# Substitutions in a minibinder against Vallitalea isochorismatase

The target is isochorismatase from Vallitalea.

Target sequence: MKRAYLLIDYVYDFIDDQGVLSLGKRGQAIRPNILKVINDIKEKDETLYVCNDNHEKESYNYSPESKLFPLHCNKKGSKLAIDEELFSQIMPKRTYNISKVMYSSFNGTVLNLVLQQQGIRELVLMGVCTDICVLHTAIDAYNLGYEITVISDCCCGLTDEGHQFAINHFRNTLGANIITSKDI

Starting binder: GNKEVTLTPEQIKKIVNGDSSILDDMSPDIDLVREMAKDLLKVSGNYSKVILTVMKTGAILAWFIEKKDN

Co-folded model of the target and the binder:
């Protein structure tokens, strides 16, 4: 079964201590696992999609999200929270950057169309937050007919309780395969 | 460092058809570029341009620039 990997919202504003909506050390703690997986994707000659929240001030003010959260993931805030030189060294041969403005990586993006053109049937999910953007992306993937795998130690929830809820939902309701970074 | 080019759907079509001269200064893996370009062309109705970055390792990052309504 042909698969692709999604790294969701692992960006400055969610991960760095100075980020607008930082998860702090919990979000930083998963980085080594994510780096290992990115390199494993490269070694397997598989495809990575980097799916990042990317808001502009004018359009964000009209979004439903603006009622809940301040402007975030704007410019620097939307940059991948991995050292640029390191990423350039470990990134797979085929890597796509998908900018998004909604929780799901699918909503309003070319993601599904590109995945369909590549014959992708399975999506392997990583990133933050397990119980927000990862959850919404997984639900859309399920409804679009993808088989789903989630790398649980490459995800971080808004809270630990939210993380565990989302993992259980993926397993029990979406039929997802739950693995760790060591299983790649 | 890394080398970057911005491509319209028309330029991607040229690459698919064997004219990859726009990429000569980047020294890419041409088979990889054509493989990706074929997929990018099939979804060309959904973007105005693509930014391709060729890394020193030979890896390719593709960024989509969405169409603006006119």
């Amino acid at each position: 079964m042909k698969r692709a990997y999604l790294l969701i919202d692992y960006v400055y504003d969610f991960i760095d201590d100075q980020g607008v909506l930082s998860l702090g050390k919990r979000g930083q703690a998963i980085r080594p696992n994510i780096l290992k997986v990115i390199n494993d994707i490269k070694e397997k000659d598989e495809t990575l999609y980097v799916c990042n929240d990317n808001h502009e001030k004018e359009s964000y003010n009209y979004s439903p999200e603006s009622k809940l959260f301040p402007l975030h993931c704007n410019k620097k805030g939307s940059k991948l929270a991995i050292d640029e030189e390191l990423f350039s060294q470990i990134m797979p041969k085929r890597t796509y950057n998908i900018s998004k403005v909604m929780y799901s990586s699918f909503n309003g993006t070319v993601l599904n169309l590109v995945l369909q053109q590549q014959g992708i049937r399975e999506l392997v999910l990583m990133g933050v937050c397990t119980d927000i953007c990862v959850l919404h992306t997984a639900i859309d993937a399920y409804n679009l007919g993808y088989e789903i795998t989630v790398i649980s130690d490459c995800c971080c929830g808004l809270t630990d309780e939210g993380h565990q809820f989302a993992i259980n939902h993926f397993r029990n309701t979406l039929g997802a395969n739950i693995i760790t970074s060591k299983d790649i | 460092g890394n080398k970057e080019v911005t491509l319209t759907p028309e330029q991607i079509k040229k690459i698919v058809n064997g004219d990859s001269s726009i990429l000569d200064d980047m020294s890419p893996d041409i088979d990889l570029v054509r493989e990706m370009a074929k997929d990018l062309l099939k979804v060309s109705g959904n973007y105005s341009k693509v930014i391709l970055t060729v890394m020193k390792t030979g890896a390719i990052l593709a960024w989509f620039i969405e169409k603006k309504d006119n």

All structures here are computed, and each change in binding reflects how a model judges that variant's interface, not a measurement.

## The binder's third strand

The first mutant, p.Trp63Lys, is expected to enhance affinity and becomes the baseline. Lysine lies against target Asn97 just as tryptophan does, while binder Met55 gains contact with target Ser88. A flexible, polar side chain may suit this polar neighbor better than a large ring.

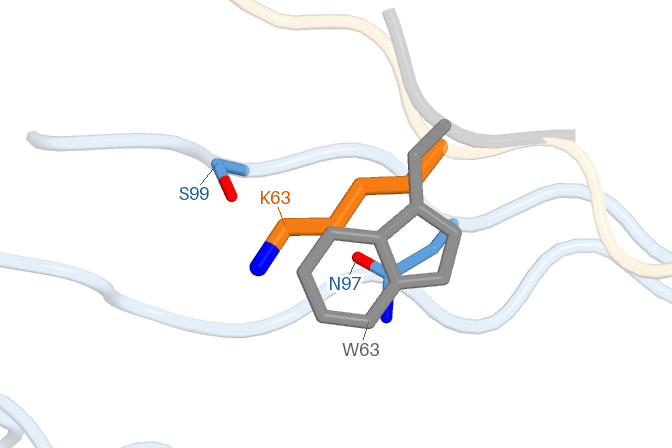
p.Trp63Lys near target Asn97 and Ser99, with the old side chain gray, the new one orange and the target's residues blue. These views use one predicted model apiece and draw its polar contacts as dashes; some don't hold up in repeat predictions, and the text doesn't count them.

p.Leu61Asn is predicted to be tolerated, with no real gain, so leucine stays. Leucine rests on target Thr95 and Tyr96, whereas asparagine meets target Met91 instead. This position apparently does not require a hydrophobic side chain.

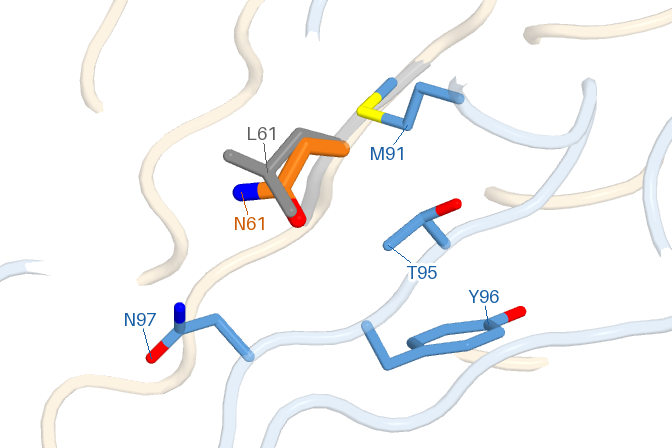
p.Leu61Asn with target Met91, Thr95, Tyr96 and Asn97.

## The binder's third helix and neighboring strand

p.Leu32Gln/p.Glu35Tyr/p.Ala62Val is predicted to be very damaging and is dropped. Leu32 packs against target Lys93 and Arg94, but glutamine only grazes Arg94. Tyr35 still touches that arginine, without glutamate's salt bridge. Val62 keeps alanine's backbone hydrogen bonds to target Thr95 and Asn97 and its contact with Tyr96. The losses around Arg94 look the likelier cause.

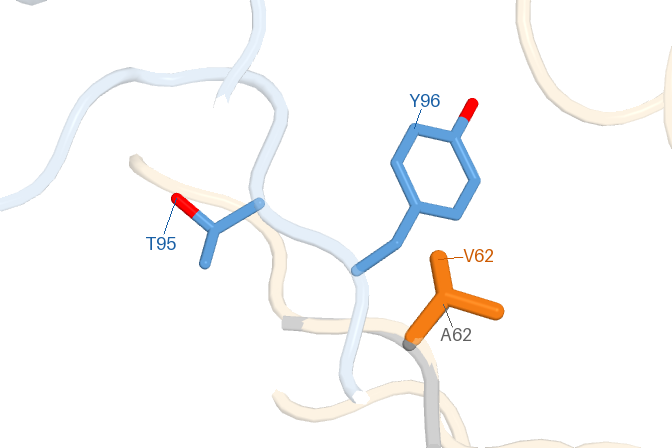
The p.Ala62Val substitution beside target Thr95 and Tyr96.

The model finds p.Lys42Arg/p.Ala62Val/p.Phe64Ala far less likely to bind, and the baseline stands. Arg42 still meets target Gln117, and Val62 preserves the strand pairing. Phe64, however, covers a largely hydrophobic patch of target Tyr96, Ile98, Val110 and Val114, while alanine merely brushes Asn97 and Val110. Losing the ring probably outweighs a new hydrogen bond from binder Lys63 to target Ser99.

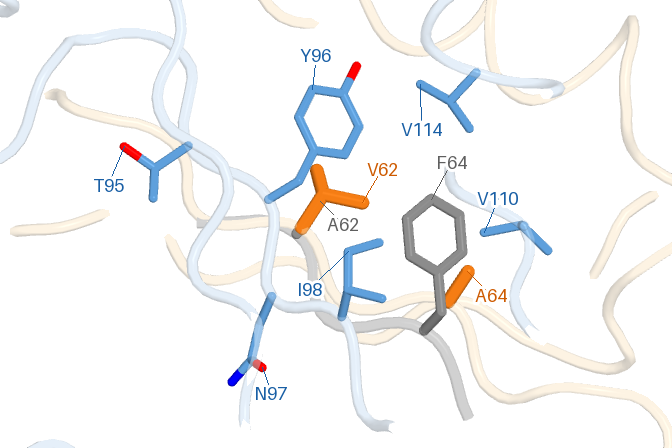
p.Ala62Val and p.Phe64Ala with target Thr95 through Ile98, Val110 and Val114.

p.Leu32Phe/p.Leu40Ala is expected to reduce affinity sharply and is discarded. The model cannot place this mutant reliably, so there are no new contacts to read. A rigid ring may fit poorly where leucine meets target Lys93 and Arg94. Leu40 hardly reaches target Tyr96, but shortening it could disturb the binder's own core.

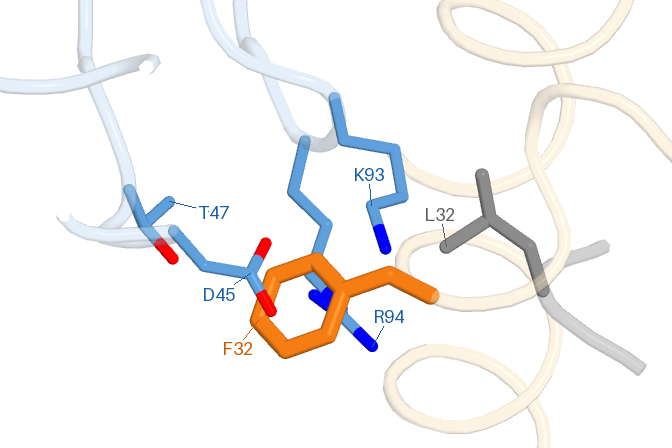
p.Leu32Phe, overlaid on the baseline's pose, with target Asp45, Thr47, Lys93 and Arg94.

p.Pro9Lys/p.Lys42Arg/p.Thr57Ser is predicted to diminish binding and is not kept. Position 9 makes no lasting target contact as either residue, and Arg42 adds a hydrogen bond to target Gln117. In a binder loop, Thr57 rests on target Gln89, whereas serine only skims Ser88. That lost packing may matter, but the contacts do not settle the cause.

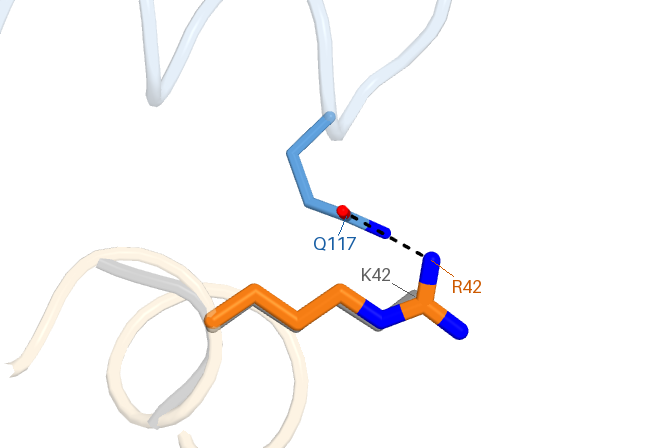
p.Lys42Arg next to target Gln117.

p.Leu32Tyr/p.Leu61Asn is predicted to destabilize the complex severely and is set aside. No dependable pose remains. Since Asn61 alone is about neutral in the model, suspicion falls on tyrosine, which may not reproduce leucine's fit against target Lys93 and Arg94.

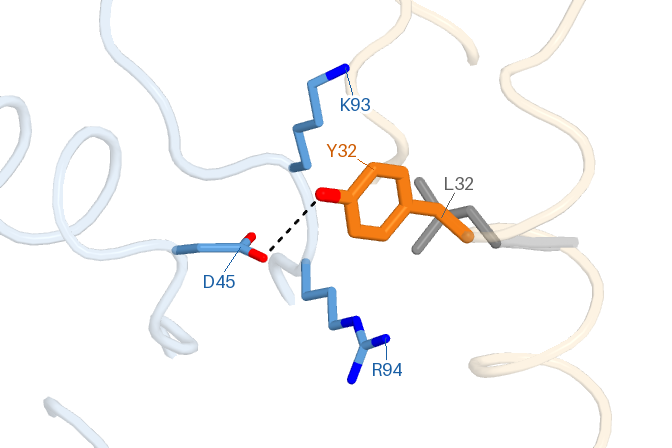
p.Leu32Tyr with target Asp45, Lys93 and Arg94.

With p.Ala62Val/p.Glu66Lys, the complex is predicted to be more stable, and both substitutions enter the baseline. Val62 makes the same contacts as alanine, but its branched side chain generally favors strands and may sit more snugly on target Tyr96. Lys66 just reaches target Gly108, where glutamate has no steady partner, and binder Asp39 gains contact with target Gln117. This mutant cannot divide the credit, though it suggests valine is not the culprit in the earlier combinations.

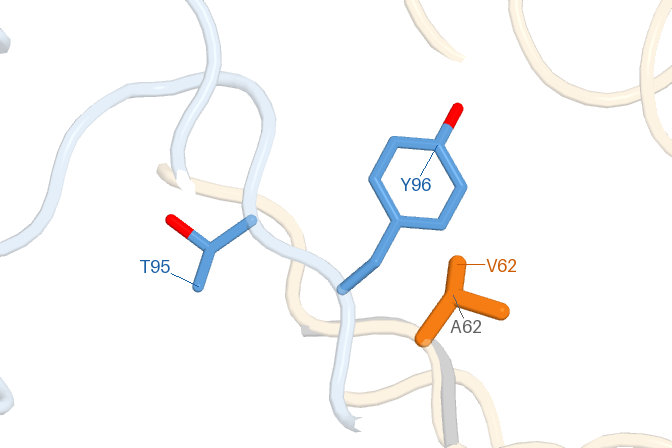
p.Ala62Val alongside target Thr95 and Tyr96.

## Contacts with the target's loops and helices

p.Ala59Glu is expected to cost a great deal of affinity, so alanine stays. Alanine tucks against target Met91 and Lys93. Glutamate keeps Met91 and forms a salt bridge with the target's own Lys42, but loses Lys93, and binder Asp39 leaves target Gln117. A long, charged side chain may shift the binder enough to outweigh the new ion pair.

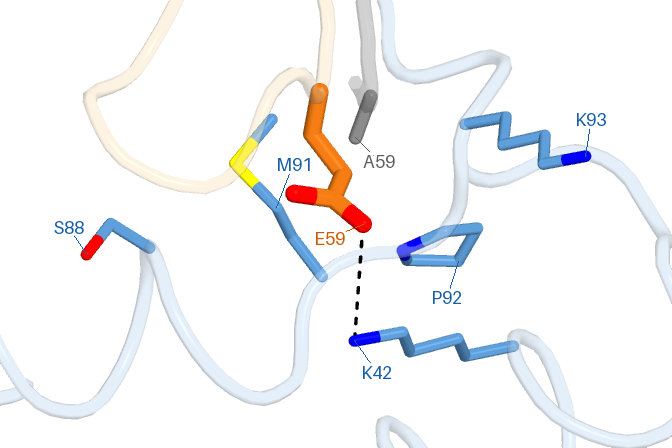
p.Ala59Glu among target Lys42, Ser88, Met91, Pro92 and Lys93.

p.Lys42Gly/p.Asn46Trp/p.Met55Lys is predicted to boost binding, and all three substitutions are carried forward. Gly42 gives up most of lysine's contact with target Gln117. Where Asn46 touches only target Val110, tryptophan spreads over Thr109, Val110 and Leu113, and binder Val43 now reaches Val110 too. Lys55 retains methionine's contact with target Met91 and adds a hydrogen bond to Ser88. Both the broader hydrophobic cover and the new bond could contribute.

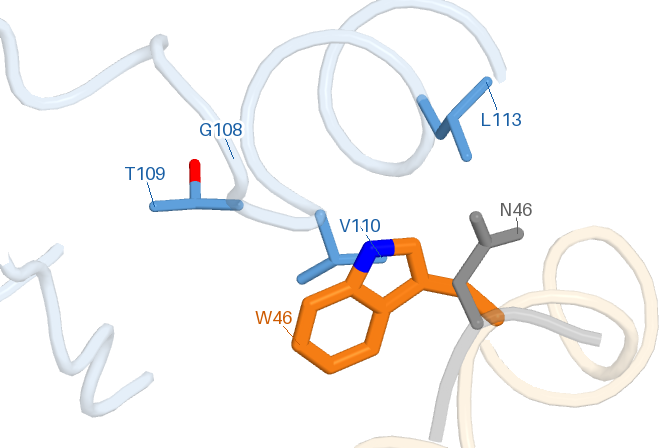
p.Asn46Trp with target Gly108, Thr109, Val110 and Leu113.

## Around target Arg94 and Tyr96

By the model, p.Leu32Arg is much less likely to bind, and leucine is retained. The mutant has no trustworthy pose. As a lone substitution, it shows that position 32 is sensitive in its own right. Leucine probably rests on the aliphatic stems of target Lys93 and Arg94, whereas arginine brings positive charge to an already positive spot.

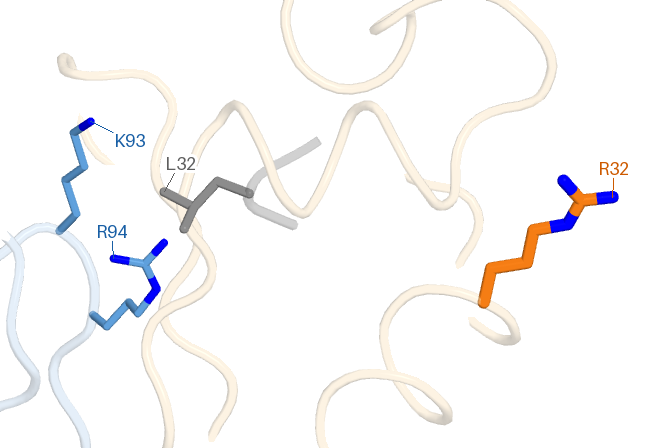
p.Leu32Arg, superimposed on the baseline's pose, with target Lys93 and Arg94.

p.Leu32Gln/p.Met36Val/p.Val62Trp is predicted to be highly damaging and goes no further. With no credible placement, the cause is open. Glutamine makes position 32 polar, valine may lack methionine's reach to target Arg94 and Tyr96, and tryptophan could crowd the paired strands at Tyr96.

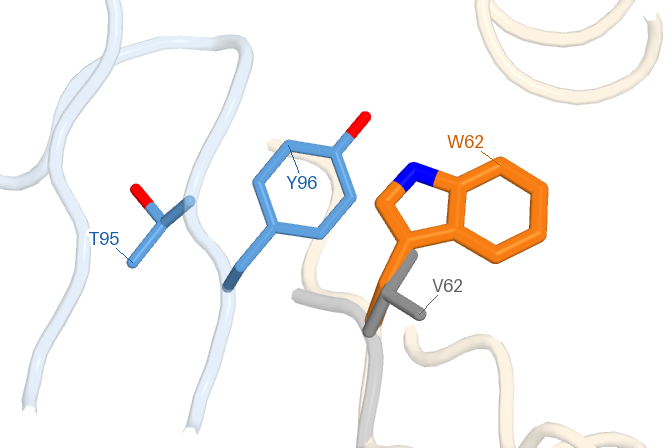
p.Val62Trp, laid onto the baseline's pose, with target Thr95 and Tyr96.

For p.Met36Tyr, the prediction is a steep fall in affinity, so methionine remains. Met36 lies against target Arg94 and Tyr96, while the tyrosine mutant cannot be positioned with confidence. A flexible side chain may adapt to those neighbors in a way a stiff ring cannot.

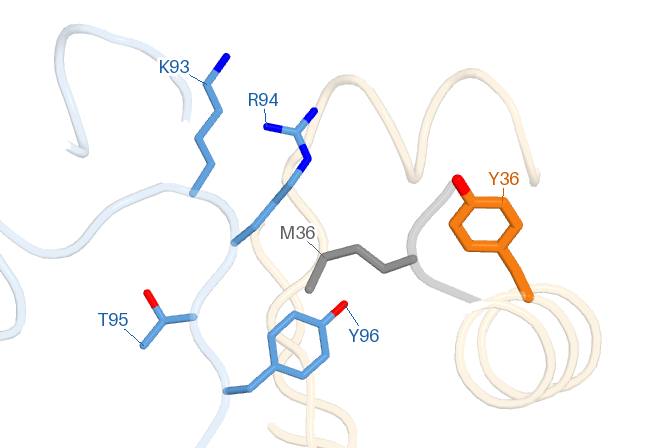
p.Met36Tyr, overlaid on the baseline's pose, with target Lys93 through Tyr96.

The reversion p.Val62Ala is predicted to destabilize the complex greatly, and valine stays. Alanine keeps the backbone hydrogen bonds to target Thr95 and Asn97 and still touches Tyr96, so the contacts do not explain the drop. This mutant does isolate valine's value in the current baseline, perhaps through fuller packing or a steadier strand.

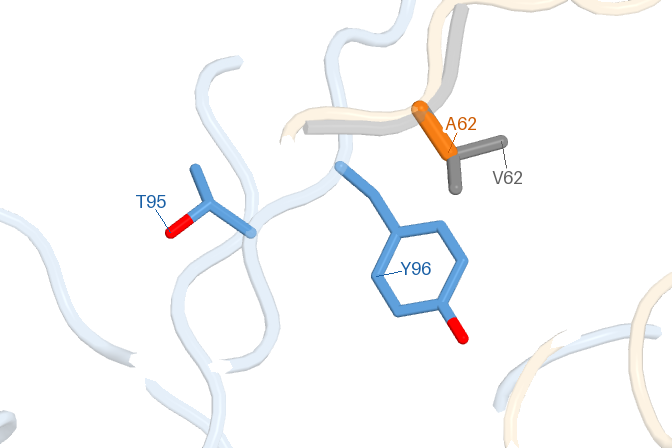
p.Val62Ala beside target Thr95 and Tyr96.

## Along the target's helix and strand

p.Trp46Leu is expected to reduce affinity drastically and is rejected. The model no longer finds a convincing pose, perhaps because leucine cannot span target Thr109, Val110 and Leu113 as tryptophan does. Earlier baselines manage with the smaller asparagine, so this reliance on the ring may be specific to a background containing Gly42 and Lys55.

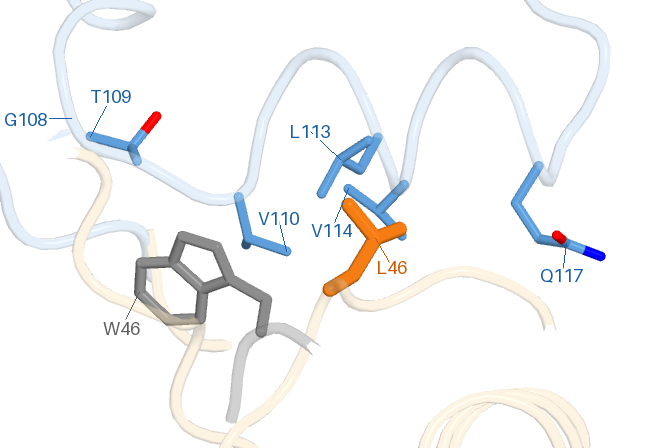
p.Trp46Leu, placed on the baseline's pose, with target Gly108, Thr109, Val110, Leu113, Val114 and Gln117.

p.Leu32Ala/p.Glu35Ser/p.Leu61Phe is far less likely to bind, according to the model, and is not adopted. Its placement is uncertain. Alanine and serine strip away the side chains that pack against target Lys93 and Arg94 and supply the salt bridge, while phenylalanine adds bulk near Thr95 and Tyr96. The first two seem the likelier problem, though neither is isolated.

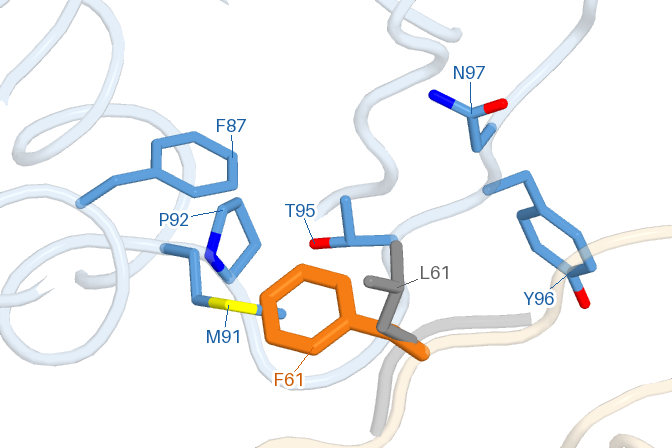
p.Leu61Phe, superimposed on the baseline's pose, with target Phe87, Met91, Pro92, Thr95, Tyr96 and Asn97.

p.Val43Ile/p.Ala59Leu/p.Lys66Arg is predicted to diminish binding severely, leaving the baseline unchanged. It too yields no reliable complex. Val43 already fits against target Val110, Leu113 and Gln117, and Ala59 against Met91 and Lys93, so enlarging either could cause crowding. Lys66 has only a glancing contact with target Gly108, making arginine a less obvious suspect.

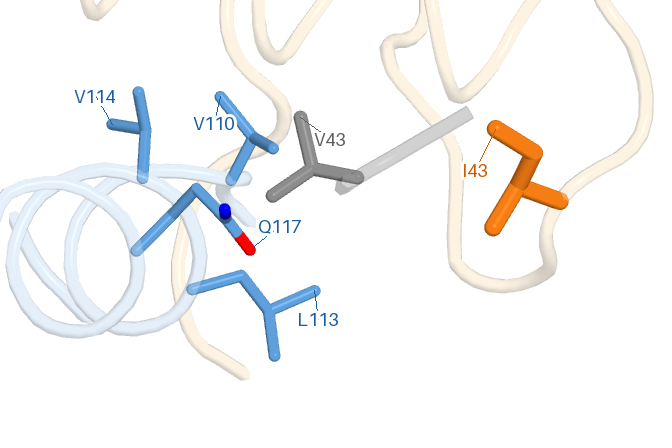
p.Val43Ile, laid onto the baseline's pose, with target Val110, Leu113, Val114 and Gln117.

## The whole interface

The best design overall carries p.Lys42Gly/p.Asn46Trp/p.Met55Lys/p.Ala62Val/p.Trp63Lys/p.Glu66Lys. It is predicted to bind far better than the starting binder, with a confidently modelled interface.

Final binder: GNKEVTLTPEQIKKIVNGDSSILDDMSPDIDLVREMAKDLLGVSGWYSKVILTVKKTGAILVKFIKKKDN

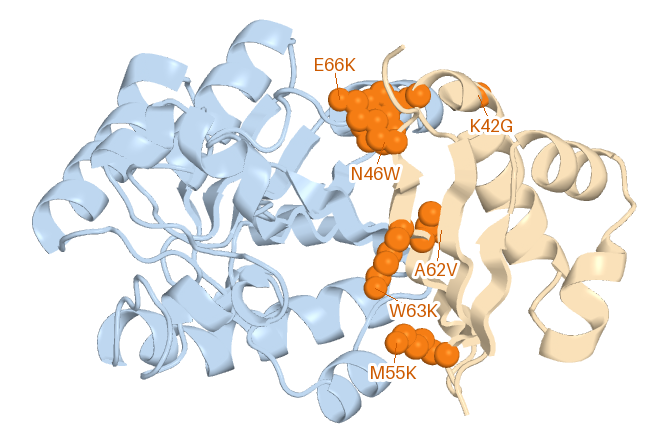
The final complex, with the target pale blue, the binder pale orange and side chains that differ from the start as orange spheres.

The predictions favor a binder strand that pairs with the target's, through backbone hydrogen bonds from binder Ile60 and Val62 to target Lys93, Thr95 and Asn97. On that strand, they prefer valine to alanine at 62 and lysine to tryptophan at 63, while 61 accepts leucine or asparagine.

Around target Lys93, Arg94 and Tyr96, the favored binder residues are nonaromatic, hydrophobic Leu32 and Met36, with acidic Glu35 for the salt bridge. The target's hydrophobic patch around Ile98, Val110 and Leu113 appears to suit the rings of binder Phe64 and Trp46, with compact Val43 alongside. Near target Met91, the best design keeps Ala59 small and uses Lys55 to hydrogen-bond to target Ser88.

The model argues against replacing binder Leu32, putting tyrosine at 36, enlarging Ala59, or shrinking Trp46 or Phe64, although the evidence on Phe64 comes from a combined mutant. An extra salt bridge or hydrogen bond is no reason to expect tighter binding when it comes at the cost of existing packing.